Swapping side chains on a minibinder for an Enterococcus BspA protein

The target is a BspA family leucine-rich repeat surface protein from Enterococcus, possibly just one domain of it.

Target sequence: MYCMFYGCRNLTSLDVSHFDTSNVTNMYYMFYNCSGLTTLDLSSWNCDKVAQWGRDNMFKTDASTPLLVKTTDTMLKNYNYASDNRTKLGKVKIAAENGNFEGDVQELVLFDYTTDKDLTEAGVTSQLETMKAKLNLKDNYMFVKWVPEGDYESLLEKANGTYEAEVCTLDYLLTIPKYYMLTDRHTYAQGQVGLFDKEQTNQPYTGNLLVDVTMSSKNGFHLGTTDTAATYQLVDGEKQAIRTEGETNRFILKKDHAVQAVNAELTKPGAKDSVGQDQIIFNYQAKTE

Starting binder: MKKGKVEFNDDSKDYKFEEDAKAAYVIMVAVDADGEKFSYKKYKFKKDGDKWIKEIIEEEELE

Here is the predicted structure of the unmutated complex.
Amino acid sequence: MYCMFYGCRNLTSLDVSHFDTSNVTNMYYMFYNCSGLTTLDLSSWNCDKVAQWGRDNMFKTDASTPLLVKTTDTMLKNYNYASDNRTKLGKVKIAAENGNFEGDVQELVLFDYTTDKDLTEAGVTSQLETMKAKLNLKDNYMFVKWVPEGDYESLLEKANGTYEAEVCTLDYLLTIPKYYMLTDRHTYAQGQVGLFDKEQTNQPYTGNLLVDVTMSSKNGFHLGTTDTAATYQLVDGEKQAIRTEGETNRFILKKDHAVQAVNAELTKPGAKDSVGQDQIIFNYQAKTE
Amino acid sequence: MKKGKVEFNDDSKDYKFEEDAKAAYVIMVAVDADGEKFSYKKYKFKKDGDKWIKEIIEEEELE
Repeated sequence: MYCMFYGCRNLTSLDVSHFDTSNVTNMYYMFYNCSGLTTLDLSSWNCDKVAQWGRDNMFKTDASTPLLVKTTDTMLKNYNYASDNRTKLGKVKIAAENGNFEGDVQELVLFDYTTDKDLTEAGVTSQLETMKAKLNLKDNYMFVKWVPEGDYESLLEKANGTYEAEVCTLDYLLTIPKYYMLTDRHTYAQGQVGLFDKEQTNQPYTGNLLVDVTMSSKNGFHLGTTDTAATYQLVDGEKQAIRTEGETNRFILKKDHAVQAVNAELTKPGAKDSVGQDQIIFNYQAKTE
Repeated sequence: MKKGKVEFNDDSKDYKFEEDAKAAYVIMVAVDADGEKFSYKKYKFKKDGDKWIKEIIEEEELE
């Protein structure tokens, strides 16, 4: 196969996936001055029988040019592309429709053959986290993930592609009770937490966020600070404990569960002719599955 | 950074207390949105004759 594509300067793409290279001994100058080829898919090639002298100048160009070679072959992975004037940087575009990147950085380096190293999965993940940290989304958006998902093999297959930041909108409205009122004669007070689309406040939430809600008490669900103070609990519409993943006083709102009853039930009355108070703190956090 | 919007719903209503109720309790609600804290209002109760009335006290942010 020596010199097969020698001097094909205008060639911009080539399909060689049908070649059986398993018995080839000589690839000398095979892609010499193919300076228009910046990507070459050699993933089907076995170069085990290529002689050492048959490996010279396989990709050589007159001027420094980028080249990405897709391969699993040991010789092609360890090939000295720099001696052939091929600057091999595996780069992809990084895009965010609803944001911009600090410093105008829009490329991820997958390979840097000047260091003779393939990027590890951890290294690729670290670079994606760096790009996420430089991403300035519009105020009503939250980052979800890079698409396609960025495992090492997926990124190699997308070396000439674009990674897009998948986002969720923060255009939601959470409604909570103002307060609860109880007496020794009125021991059950209803309340509701609702999740809605921000601009359609009478419409159930339709987005893809989860809103994880926890409730805590300033006085430990005591209506006062003494050991004789009244006590209460928070229950659902069935008077059952509100539980999520074994945690009491926690629930998740989402498009298929956008309303939660949060009712206050007196469990022990306080002293006669007394008043009591407590404060419930609703803590919430938007998240993705 | 925004974390959506939170509103207190209008479903809360003042209860009409029984004339012979012996104790009154208020559970005030506050919100903690990833360190941003706010509340509707603070109340206390007092008895005026045979009626329990709520009195608005100062609004305050959670620590």

The structures here are computed rather than measured, so every effect on binding is a prediction.

1. Q: The binder's Ile27 rests against target Tyr180, Leu223, Tyr232 and Ile280, and its Met28 against target Gln277. Would I27Y+M28V be a stronger or weaker candidate than the starting design? A: Much weaker, the prediction says. The variant cannot be placed on the target with confidence, so there are no new contacts to read. Tyrosine may be too bulky for the hydrophobic site around position 27, but either swap could be responsible.

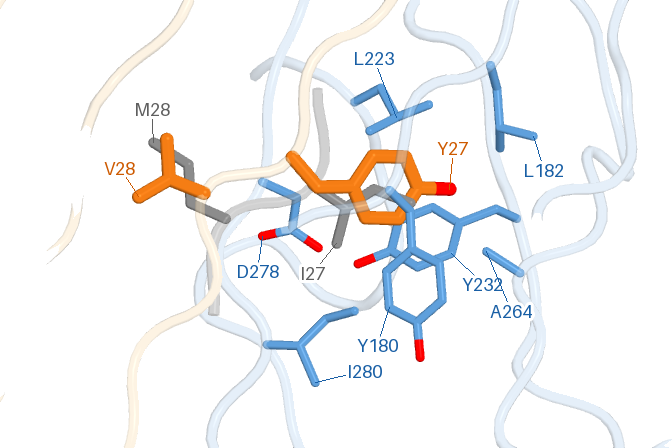
I27Y+M28V near target Tyr180, Leu223, Tyr232 and Ile280, with old side chains gray, new ones orange and target residues blue. Here and below, any dashes link polar atoms that lie close in one sampled model; a bond that most other predictions lack is treated as absent in the text.

2. Q: The binder's Phe8 touches target Ile176 and Lys178, its Tyr43 touches target Tyr179, and its Ser39 has no lasting partner. Is F8W+S39A+Y43F good or bad news for binding? A: Good news, as modelled, and this becomes the best design so far. Trp8 also reaches target Pro177, Ala39 grazes target Gln279, and Phe43 stays on Tyr179. The larger indole ring may cover more surface, though no swap can take the credit alone.

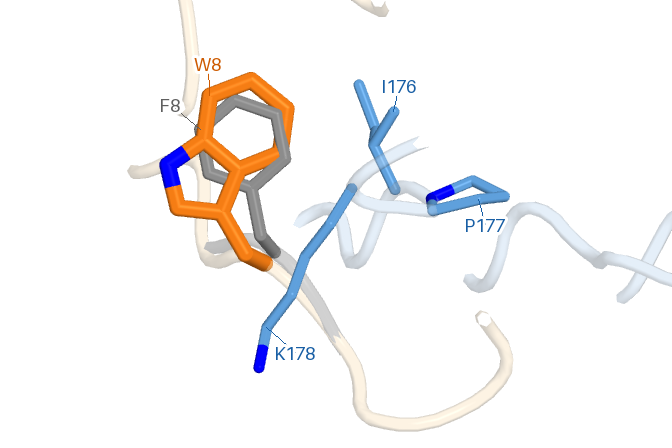
F8W with target Ile176, Pro177 and Lys178.

3. Q: The binder's Asp14 hydrogen-bonds to target Tyr179. True or false: D14N binds about as well as the best design so far? A: False; it is predicted to bind worse. Asn14 lies against target Gln190 instead, and binder Asp11 and Ser12 lose hydrogen bonds to the target's backbone. A charged carboxylate is a stronger acceptor than an amide and may help hold this loop in place.

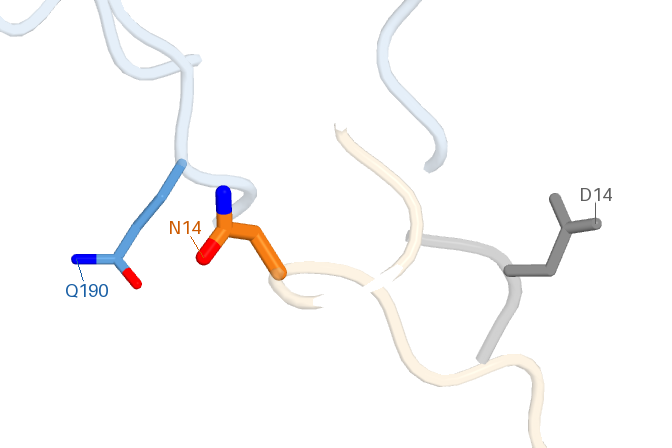
D14N with target Gln190, the old binder laid onto the new pose.

4. Q: The binder's Ala30 sits against target Gln279, and its Phe45 against target Met181. How does A30I+F45V bind compared with the best design so far? A: About equally in the model, so neither swap is kept. Ile30 adds contact with target Ile281, while Val45 leaves Met181 and just brushes target Val275. Both swaps could be neutral, or their effects could cancel.

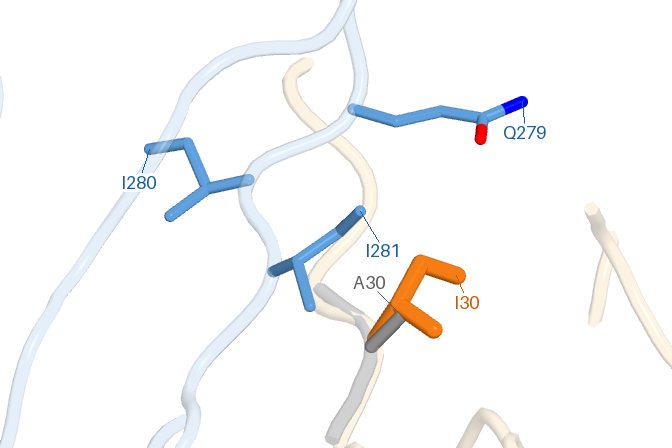
A30I with target Gln279, Ile280 and Ile281.

5. Q: The binder's Lys5 lies near the like-charged target Lys198, its Asn9 hydrogen-bonds to the backbone of target Gln192, and its Asp32 pairs by backbone with target Phe282. Is K5E+N9H+D32T worth synthesizing for tighter binding? A: No, it is expected to bind worse. Glu5 gains a salt bridge with Lys198 and Thr32 a hydrogen bond to target Asn283. However, Glu5 drops a backbone bond to target Tyr172, and His9 loses Gln192. Those losses may outweigh the gains.

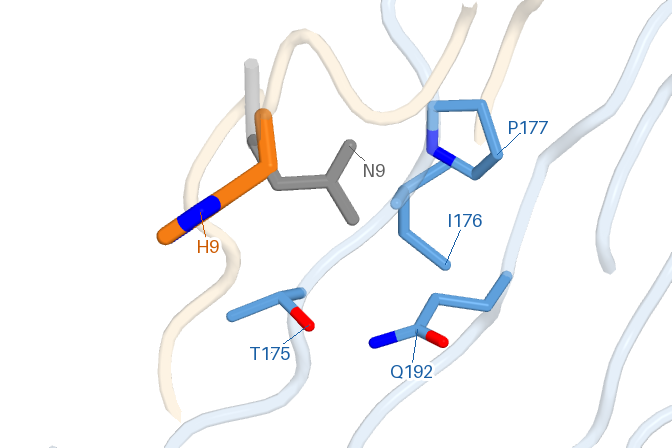
N9H with target Thr175, Ile176, Pro177 and Gln192.

6. Q: Besides bonding to Gln192, the binder's Asn9 touches target Thr175 and Ile176. Would N9I alone make a stronger or weaker candidate? A: Weaker, by prediction. Ile9 stays on Thr175 and adds a backbone bond to target Lys178, but its side chain cannot hydrogen-bond to Gln192. Binder Asp10 also loses its salt bridge with Lys178. In this background, the polar contacts seem to be worth more than what replaces them.

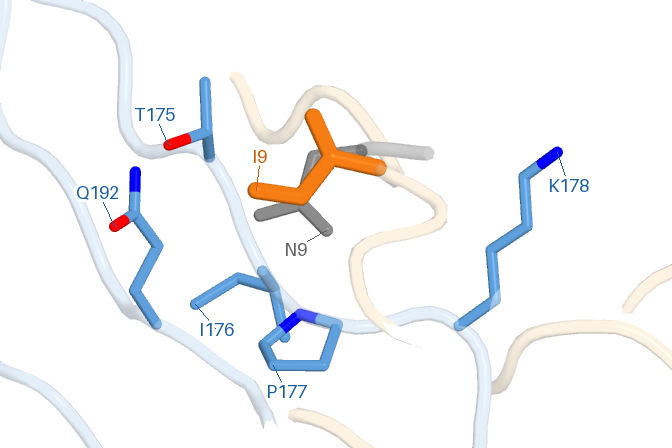
N9I with target Thr175, Ile176, Pro177, Lys178 and Gln192.

7. Q: The binder's Phe17 lies across target Met181 and Thr183. Is F17L good or bad news for binding? A: Neither, in the model, and Phe17 stays. Leu17 touches the same residues, which suggests that a nonpolar side chain serves here without needing an aromatic ring.

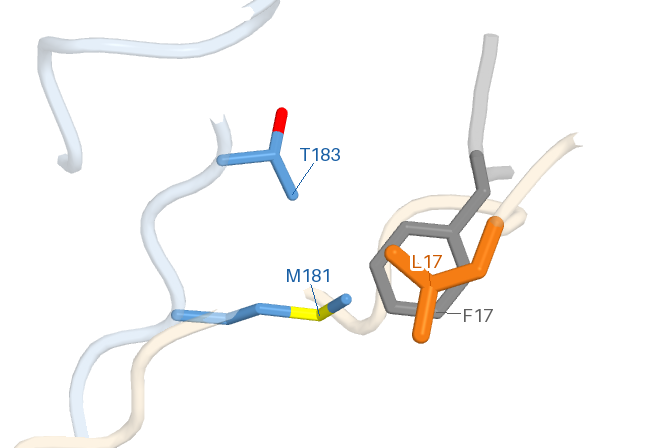
F17L with target Met181 and Thr183.

8. Q: The binder's Phe45 still rests on target Met181. True or false: F45V alone binds about as well as the best design so far? A: False; it is predicted to bind better and becomes the best design so far. Val45 settles against target Val275. Binder Tyr15 gains a hydrogen bond to the backbone of Met181, and binder Glu18 one to target Thr183, so removing the ring may let their loop sit more snugly. In hindsight, A30I probably offset this benefit in variant 4.

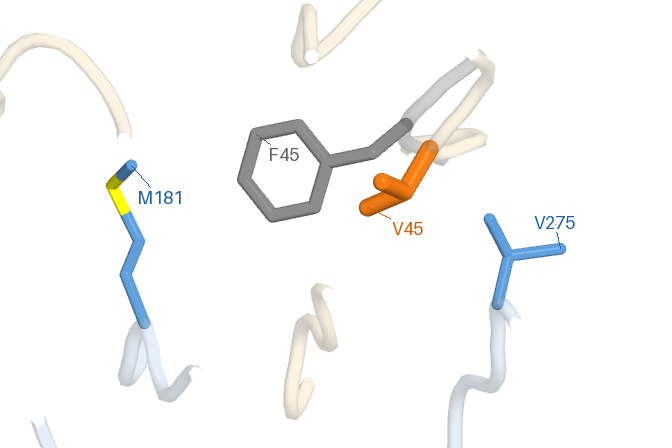
F45V with target Met181 and Val275.

9. Q: The binder's Val26 makes backbone bonds with target Gly276 and Asp278, and its Asp32 with target Phe282 and Asn283. How does V26S+D32R bind compared with the best design so far? A: Far more weakly, as computed. Ser26 keeps its bonds and touches target Met181, and Arg32 pairs with Phe282 and target Tyr284, while binder Ser12 and Tyr15 lose hydrogen bonds. Serine favors a strand less than valine does, but the charge reversal at 32 could also be the cause.

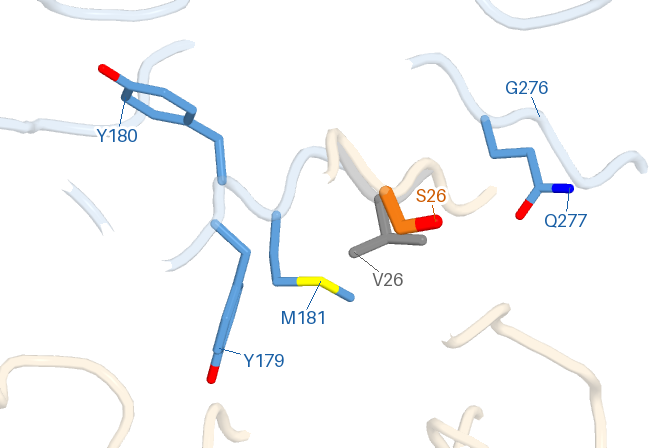
V26S with target Tyr179, Tyr180, Met181, Gly276 and Gln277.

10. Q: The binder's Tyr15 touches target Met181 and His186 and hydrogen-bonds to the Met181 backbone. Is Y15S worth synthesizing for tighter binding? A: Probably not; predicted binding is about unchanged, and Tyr15 stays. Ser15 only skims Met181, while binder Glu18 takes up contact with His186. The ring seems dispensable, perhaps because a neighbor can fill in.

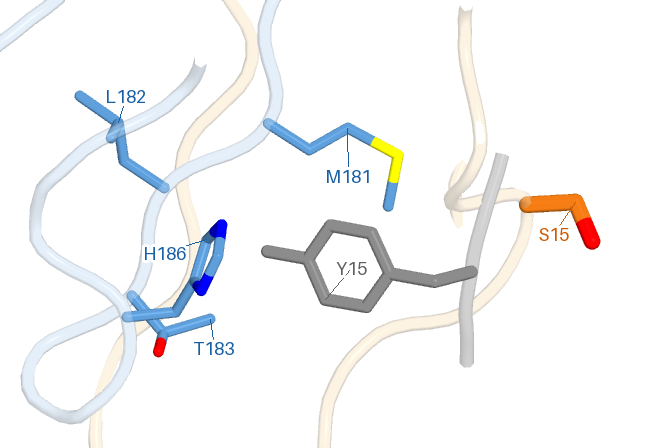
Y15S with target Met181, Leu182, Thr183 and His186.

11. Q: The binder's Asn9 still contacts target Thr175, Ile176 and Gln192, and its Met28 lies on target Gln277 and Gln279. Would N9I+M28S be a stronger or weaker candidate? A: Stronger, the model says, and it is now the best design so far. Ile9 makes the same contacts as in variant 6, Ser28 keeps its backbone bonds and Gln279, and binder Asp10 gains a hydrogen bond to target Tyr179. Since N9I alone did worse, M28S is a plausible source of the gain. But it is never tried alone, and Val45 is now present too, so the effect of Ile9 may depend on its surroundings.

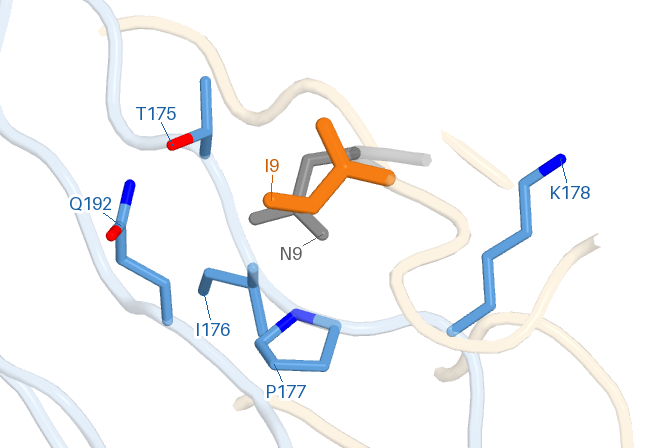
N9I with target Thr175, Ile176, Pro177, Lys178 and Gln192.

12. Q: The binder's Tyr25 contacts target Leu182, Thr183, Leu223, Ala230, Leu266, Val275 and Gly276, and hydrogen-bonds to the backbone of target Gly270. Is Y25G good or bad news for binding? A: Very bad news, by prediction. Gly25 retains only the backbone pairing with Leu182. The swap probably empties a largely hydrophobic pocket, and glycine's flexibility may loosen the strand as well.

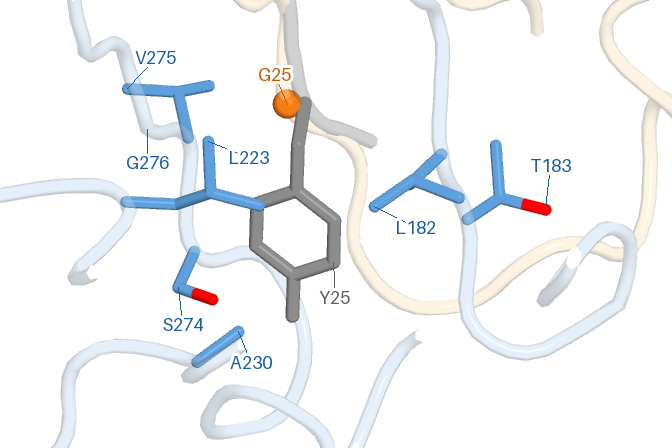
Y25G with target Leu182, Thr183, Leu223, Ala230, Val275 and Gly276.

13. Q: The binder's Ser28 touches target Gln279 and pairs by backbone with target Asp278 and Ile280. True or false: S28A binds about as well as the best design so far? A: False; it is predicted to bind far worse. Ala28 makes the same contacts, so they do not explain the drop. The serine hydroxyl seems to matter in this design for a reason they don't reveal.

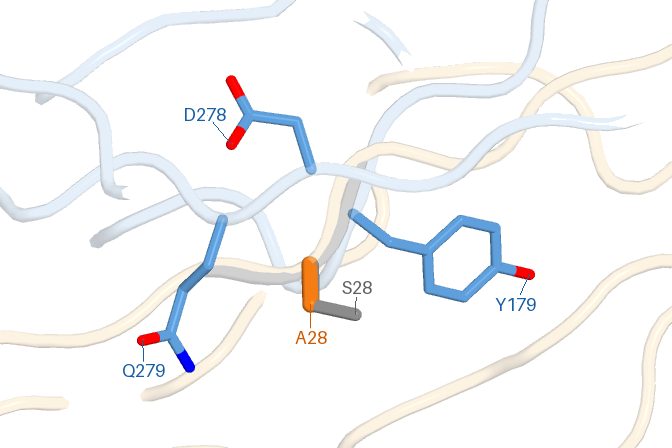
S28A with target Tyr179, Asp278 and Gln279.

14. Q: The binder's Lys5 touches target Leu173 and pairs by backbone with target Tyr172 and Leu174, while its Phe17 covers target Met181 and Thr183. How does K5R+F17D bind compared with the best design so far? A: Much more weakly, in the model. Arg5 loses the Tyr172 bond, and Asp17 finds no stable partner. Leucine was tolerated at 17, so a charge on this nonpolar contact is a likely cost, though K5R may contribute.

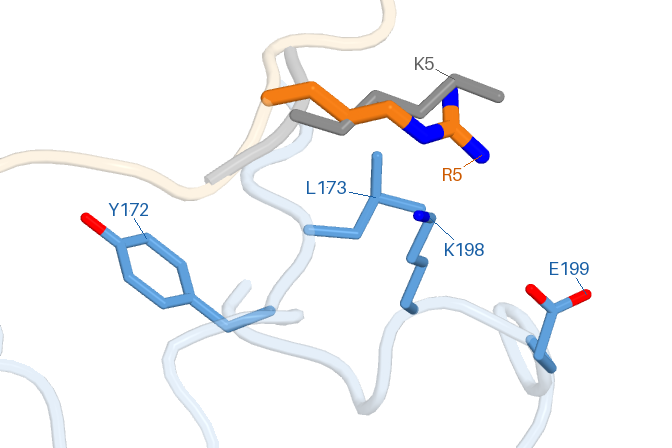
K5R with target Tyr172, Leu173, Lys198 and Glu199.

15. Q: The binder's Val31 and Ala33 both lean on target Tyr284, and its Lys47 forms a salt bridge with target Asp273. Is V31K+A33L+K47F worth synthesizing for tighter binding? A: No, it is expected to bind far worse. Lys31 only grazes target Ile176, and neither Leu33 nor Phe47 holds on to the target. Losing both the nonpolar contact with Tyr284 and the salt bridge probably explains it, in unknown shares.

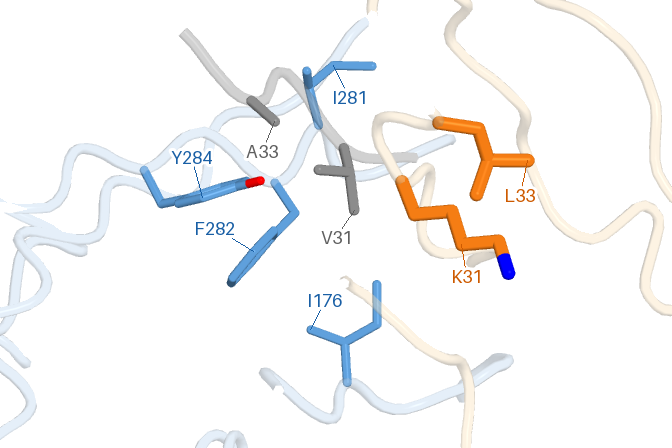
V31K+A33L with target Ile176, Ile281, Phe282 and Tyr284.

16. Q: The binder's Lys2 touches target Asp139 and Leu170. Would K2S be a stronger or weaker candidate? A: Neither; it is modelled as about equivalent, and Lys2 stays. Ser2 makes only glancing contact with target Tyr172 and Ala286. This side chain near the binder's tip probably contributes little.

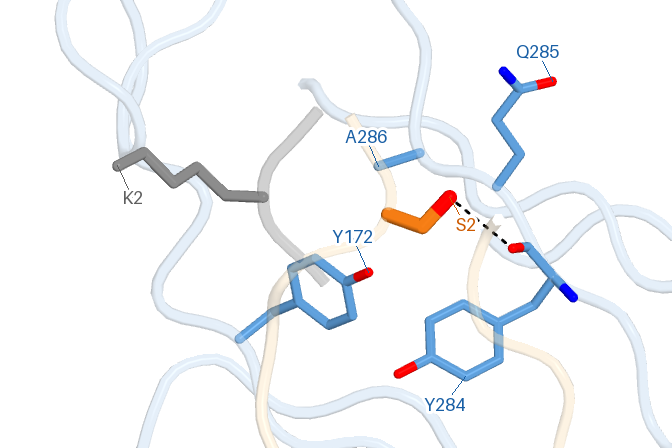
K2S with target Tyr172, Tyr284, Gln285 and Ala286, the old binder laid onto the new pose.

17. Q: The binder's Lys22 rests on target Asp184 and bonds through its backbone to Asp184 and target Asp273, while its Phe43 touches target Tyr179. Is K22R+F43L good or bad news for binding? A: Very bad news, as predicted. Arg22 keeps the backbone bonds but shifts onto target Lys272, and Leu43 stays on Tyr179. Two positive charges side by side could be costly, as could losing the ring at 43; the pair cannot tell us which.

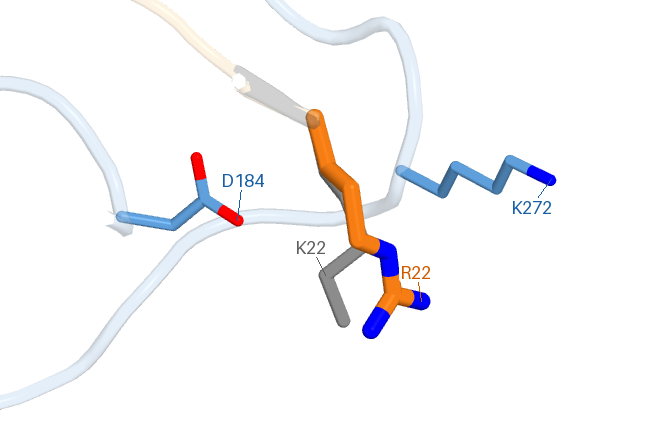
K22R with target Asp184 and Lys272.

The best design overall is variant 11, which carries F8W+N9I+M28S+S39A+Y43F+F45V. It is predicted to bind far better than the starting design, with a confidently modelled interface.

Final binder: MKKGKVEWIDDSKDYKFEEDAKAAYVISVAVDADGEKFAYKKFKVKKDGDKWIKEIIEEEELE

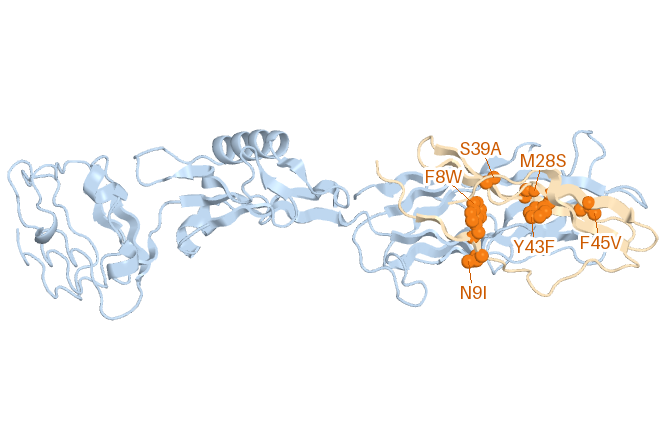
The final complex, with the target pale blue, the binder pale orange and side chains that differ from the start as orange spheres.

So what does this target want? The predictions favor a binder that pairs backbone to backbone with its strands. Binder residues 5 to 9 run along target Tyr172 to Lys178, and residues 24 to 34 follow target Ser274 to Tyr284, also bonding to Tyr180 and Leu182. The clearest side-chain anchor is binder Tyr25, whose large ring fills the pocket by target Leu182, Leu223 and Leu266. Binder position 28 favors serine over alanine, and position 45 favors valine over phenylalanine. In the earlier design where it was tested, binder Asp14 beats asparagine.

Evidence from combined swaps is less certain. On the binder, it favors Ile27 in its hydrophobic site, strand-friendly Val26, small nonpolar residues at 31 and 33 against target Tyr284, aromatic rings at 8 and 43, a nonpolar residue at 17, and lysines at 22 and 47 near target aspartates. Binder positions 2 and 15 look forgiving, while position 9 seems to depend on context. The predictions argue against emptying or overfilling the hydrophobic sites, putting charges on nonpolar contacts, and assuming that a small chemical change will have a small effect.